Editing a nanobody against a fungal SSCRP protein

The target is an SSCRP protein from the Sordariomycetes fungi, or possibly one domain of it.

Target sequence: MHFTSSIAQAILCLSVTVNASIAIGNQIREGKSHFNVAWVEGVSPCQGDVEIALESSKLCNQNFQLNGESYYLVGCTDPNTGYAQKPQRLRRVKDNSLYGTCAPVSKKTINCKGSTHDVVKRYICG

The binder is a 122-residue nanobody, starting from this sequence: QVQLQESGGGLVQAGGSLRLSCAASGSLFSAYLVGWYRQAPGKEREFVATIFSDGNTNYADSVKGRFTISRDNAKNTVYLQMNSLKPEDTAVYYCAVDLNPGSSSGTGFSYWGQGTQVTVSS

Predicted structure:
């Protein structure tokens, strides 16, 4: 009767994430920060990023659309516009449900060969 | 605990206007995220508009340019001005509040009104 135990272990090794994580960051154009952007984690932001707001503007409380659904960030700890905004949560516009909480990641520049901008990753929400 | 009371619904001809009000209890109203949602018979509830504590607003595509959400913090009231009404706007309209949208423990809109009926005849 050892086959049922092996089958159960194989099933438990298969895990599927229901919500994809959404990465948050900013574009770099000509060496300078530009739009704050979002993209699906695991997909290149070089063509897959969506603009939220200019980096000098509010990151939070701004709707953006990604893959046909609208979202917004809330809980930015720096209420001033621009640079060091720290979002806490990502919510769906349609019902204000929680998509995920946001956590900072080590700043990482993604070089986008053949694009007008590179992207700096700053947060993951999910 | 927050209590919400909607008013201003009714019967109106297509092309007409209505203004809905949502009066909220609570001493920290100015910090609330307030939203309007609507539900037509046999359909799921859908987003209409939200207004944030910083005054920023968001609208569903189907109502942009026709509906305006506003707030009067002195009266603890949020309004939905609905212009150029169409029969597809017929629904029960609910206001909802999220007392602390930045909270890590928040579940979204925790308080909902009982709804007010809007009926738009052709």

The site on the target combines strand residues, including Y72, V74, R89 and R91, with loop residues K58, N61 to N63, and V93 to L98. Numbering runs sequentially along each chain, without an antibody numbering scheme.

All structures and binding outcomes here are computational estimates, and none has been measured. Each candidate makes one edit to the reference, the best design so far, and is compared with it.

1. With D98P in CDR3, the binder is predicted to bind much worse. In the starting design, D98 hydrogen-bonds to the target's N96. Proline cannot make that side-chain bond and also restricts the backbone. Either could matter, but the candidate has no reliable pose to inspect.

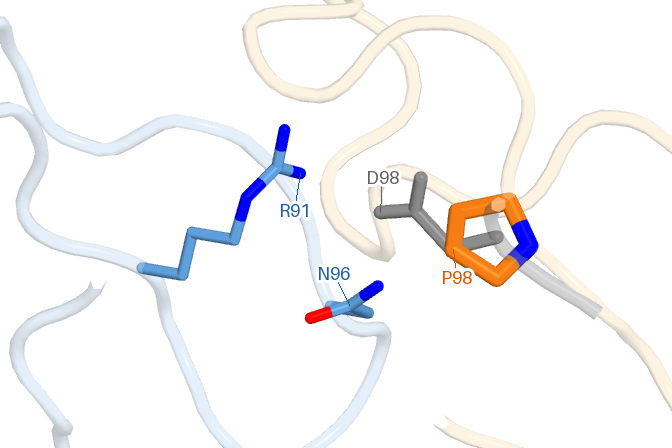
D98P beside target R91 and N96, with the old side chain gray, the new one orange and target residues blue. Throughout, dashed lines are the polar contacts of just the one model drawn; the description keeps to bonds found in a majority of the models.

2. In the F109D variant, the predicted interaction is about as strong as before. This CDR3 phenylalanine rests against target N96, whereas aspartate finds no lasting contact. The binder shifts and loses its D98 bond to N96, but its Y32 reaches target N61 and V74, and its L33 settles against Y72. These gains may offset the losses. The reference stays.

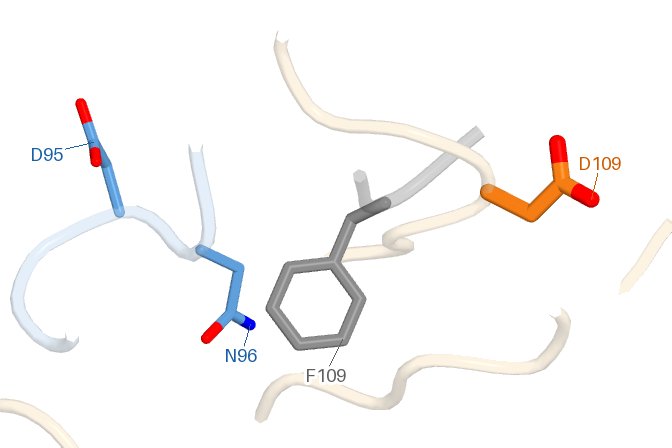
F109D with target D95 and N96.

3. The modelled interface after D54N, in CDR2, is far less stable. D54 forms a salt bridge with target K58 and a hydrogen bond with N61. No dependable pose emerges, but asparagine is similar in size and can still hydrogen-bond, so the missing charge is the likely cause.

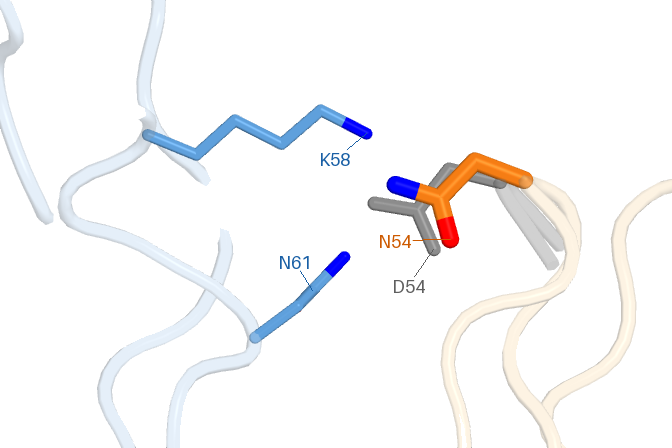
D54N with target K58 and N61.

4. Following F109V, the binder is expected to bind less tightly. Valine offers less surface than the ring that lies against target N96, and its placement is uncertain. Since aspartate is tolerated here, losing the ring cannot be the whole explanation.

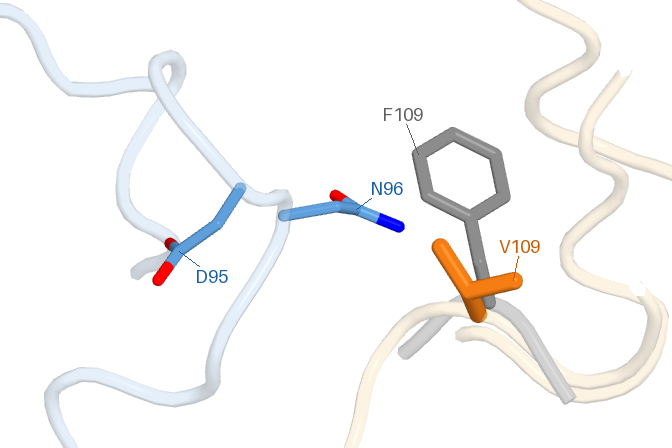
F109V with target D95 and N96.

5. Introducing N58D into CDR2 sharply decreases predicted affinity. N58 sits against target N63, while the candidate cannot be placed with confidence. Aspartate keeps the shape but adds a charge and removes a hydrogen-bond donor, which may be costly against a neutral patch.

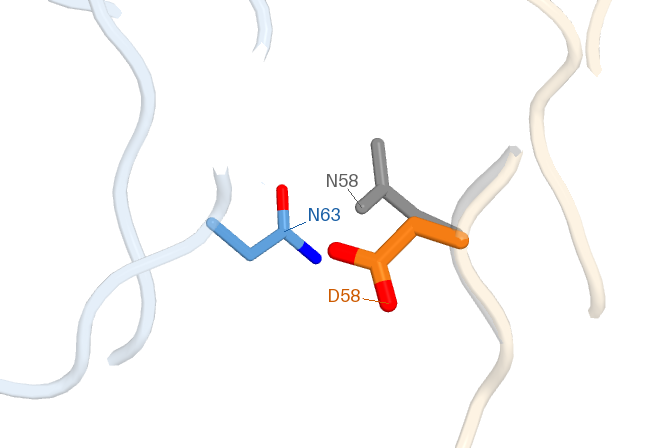
N58D with target N63.

6. L33A, in CDR1, makes the binder inferior to the reference in predicted binding. Leucine only grazes target Y72 and N96, and the alanine version has no trustworthy pose. Leucine may fill space or support neighboring loops in ways its light contacts do not reveal.

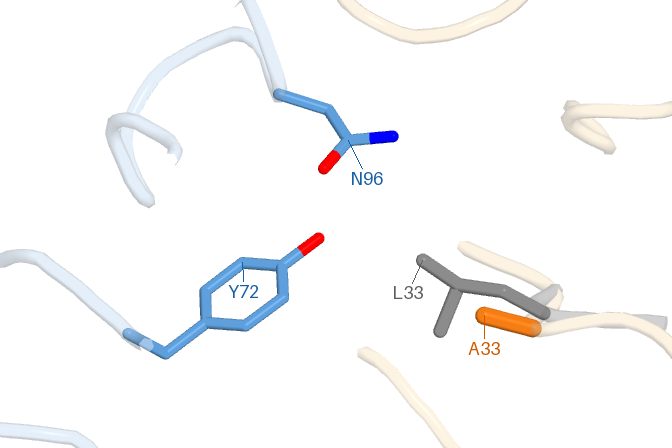
L33A with target Y72 and N96.

7. With S103G in CDR3, the binder is predicted to bind better. S103 hydrogen-bonds to target R89 through its backbone, while glycine only brushes R89 and R91. These contacts do not explain the gain, though glycine's flexibility may let the loop sit more comfortably. This candidate becomes the reference, and S103G is carried forward.

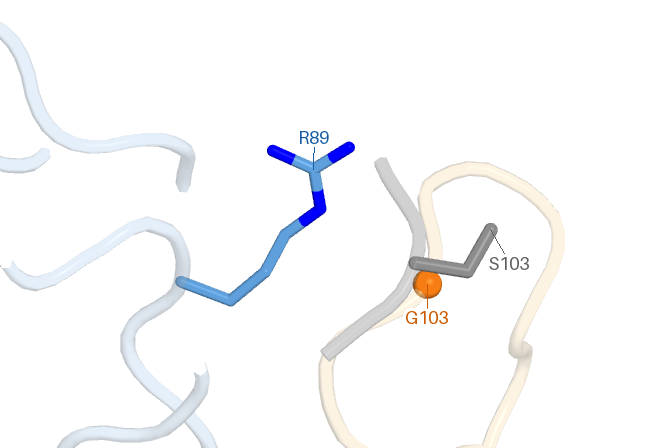
S103G with target R89.

8. In the G108D variant, the modelled interaction is weakened. This CDR3 glycine lies lightly against target R91 and N96, and aspartate adds a salt bridge to R91. However, the binder moves. Despite new bonds elsewhere, its Y37 loses a hydrogen bond to the target backbone at V93, and its N58 loses those to the backbone at N61 and N63. The bridge seems not to repay that cost.

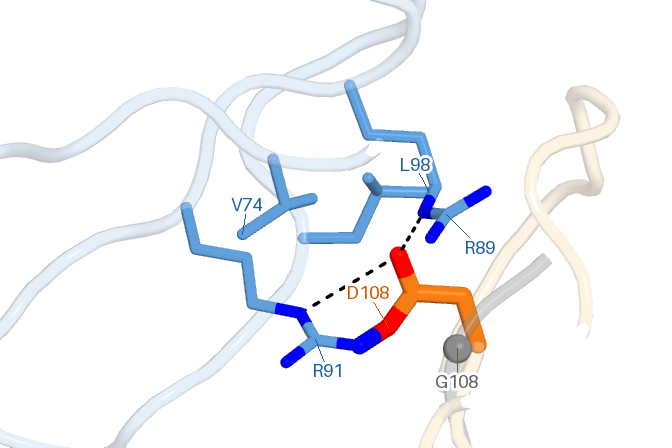
G108D with target V74, R89, R91 and L98.

9. The interface after L33E is predicted to be less stable. Glutamate trades leucine's faint contacts with target Y72 and N96 for a salt bridge to R91. The pose shifts, giving binder Y37 and F47 new bonds to N96 and K94, but breaking the binder-to-target pairs D54–K58, F52–Y72 and Y37–V93. Again, reaching R91 appears to cost more than it earns.

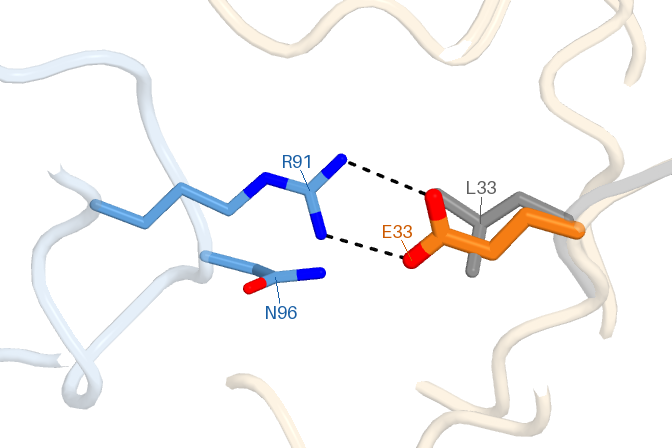
L33E with target R91 and N96.

10. Following D54N, now on the S103G background, the binder is expected to bind less tightly. The edit again removes the charge that pairs with target K58, beside the bond to N61, and leaves the pose unresolved. A loss on both backgrounds strengthens the case for an acid here.

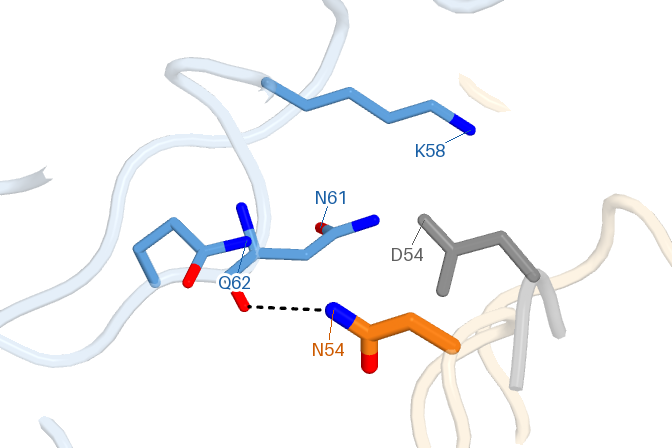
D54N with target K58, N61 and Q62.

11. Introducing N100I into CDR3 decreases predicted affinity. Asparagine hardly meets target R91, whereas isoleucine nestles against V74, G75, Q88 and R89. But the binder repositions: its framework residues Y37 and F47 leave target V93 for the N96 area, and its N58 loses the bond to the N61 backbone. Better local packing apparently fails to make up for this.

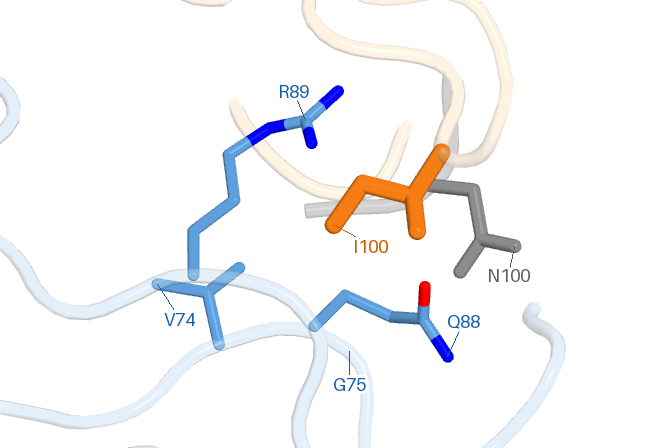
N100I with target V74, G75, Q88 and R89.

12. In terms of computed binding, D98K makes the binder inferior to the reference. In place of aspartate's hydrogen bond to target N96, lysine lies against R91, bringing two positive charges together. Binder P101 also loses its backbone bond to R91, although binder Y32 gains contacts with N61 and V74. Taken with D98P, this suggests that the position suits an acid.

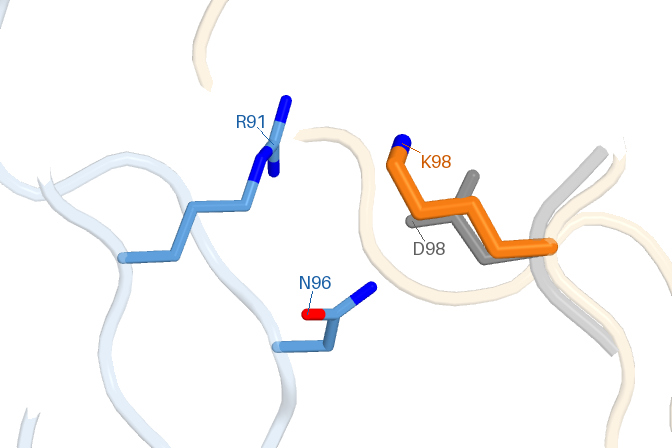
D98K with target R91 and N96.

13. With L33M, the binder is predicted to bind much worse. Methionine is hydrophobic like leucine, but longer and unbranched, and it yields no convincing pose. Leucine's slight contacts with target Y72 and N96 cannot account for so large a drop. With alanine and glutamate also losing ground, its particular shape may matter.

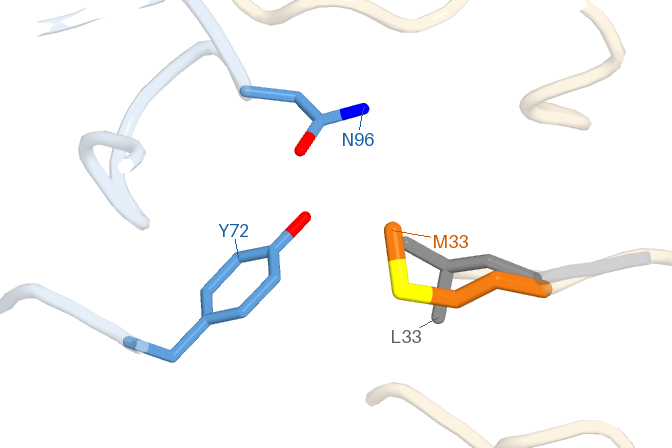
L33M with target Y72 and N96.

14. In the F52E variant, the predicted interaction is greatly weakened. The CDR2 ring of F52 lies against target N61 and Y72. Glutamate has no well-defined placement, and it probably suffers from putting a charge where a broad nonpolar face fits.

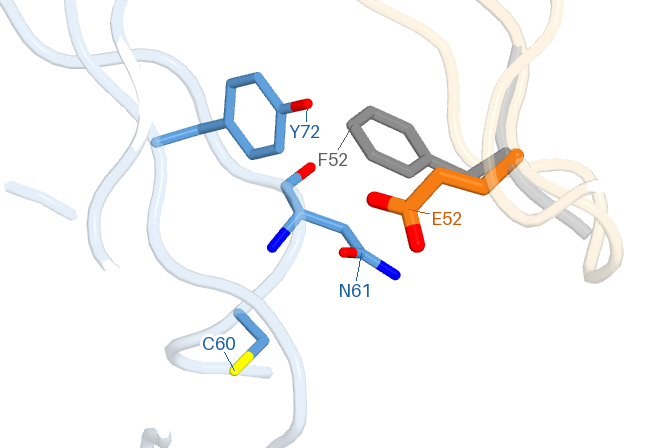
F52E with target C60, N61 and Y72.

15. The interface after F52N is expected to be far less stable. Asparagine also gives up the ring that meets target N61 and Y72, and the pose is again uncertain. Because this replacement is neutral, the loss of aromatic bulk is the likelier explanation for both results.

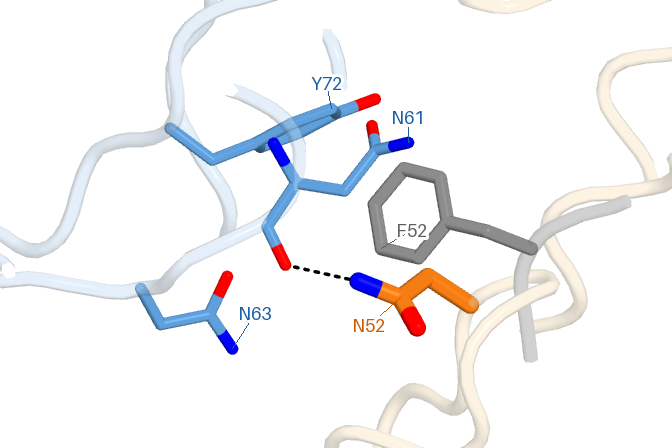
F52N with target N61, N63 and Y72.

16. Following T107Y in CDR3, the binder is expected to bind less tightly. Threonine makes only glancing contact with target R91. Tyrosine can stack against arginine in principle, but no credible pose supports that here. Crowding is possible, though the contacts leave the cause open.

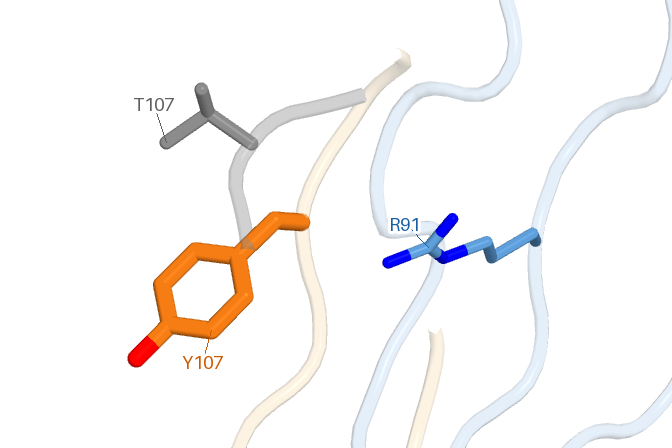
T107Y with target R91.

17. Introducing N58I greatly increases predicted affinity. In the reference, N58 touches target N63 and hydrogen-bonds to the backbone at N61 and N63. Isoleucine gives up those bonds, keeps the N63 contact and reaches Y72 and V93. Binder F47 also gains packing against K94, and P101 against R91. Together with N58D, this suggests a partly hydrophobic patch that rewards nonpolar bulk and resists a negative charge. The candidate becomes the reference.

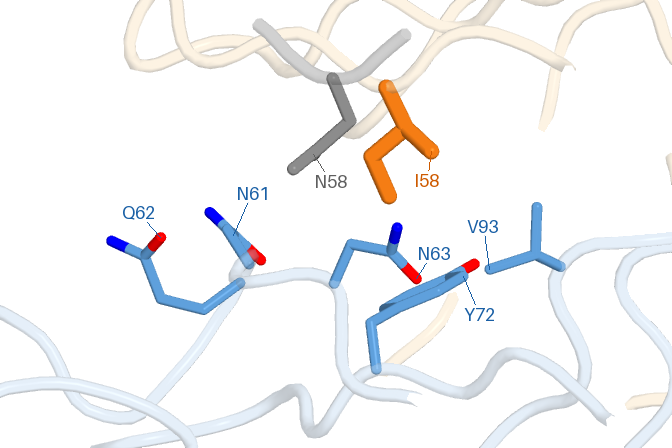
N58I with target N61, Q62, N63, Y72 and V93.

The best design carries S103G and N58I. It is predicted to bind far better than the start, with moderate confidence in the modelled interface.

Final sequence: QVQLQESGGGLVQAGGSLRLSCAASGSLFSAYLVGWYRQAPGKEREFVATIFSDGNTIYADSVKGRFTISRDNAKNTVYLQMNSLKPEDTAVYYCAVDLNPGGSSGTGFSYWGQGTQVTVSS

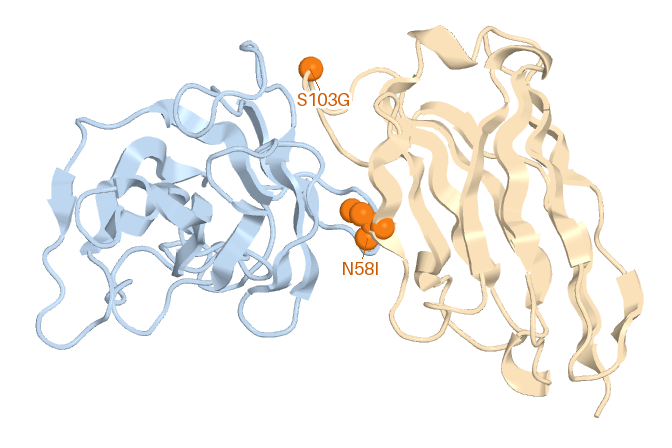
The final complex, with the target pale blue, the binder pale orange and the edited side chains as orange spheres.

For this target, the predictions favor a hydrophobic group of binder residues around its Y72 and V93: leucine at 33, an aromatic ring at 52 and isoleucine at 58. Framework residues Y37 and F47, never edited here, hold the target's V93 to D95 loop in the final model. Aspartates are favored on either side, with binder D54 meeting target K58 and N61, and binder D98 meeting R91 and N96. In CDR3, glycine is preferred at 103 and 108, and the loop's backbone bonds to target R89, R91 and N96. Position 109 is less clear, tolerating aspartate but not valine.

The predictions argue against removing either key acid, putting polar side chains at 52 or a negative charge at 58, and adding bulk at 107. They also disfavor new salt bridges or packing that shift the binder: the three such edits that break the bond from binder Y37 to the target's V93 backbone all come with weaker predicted binding.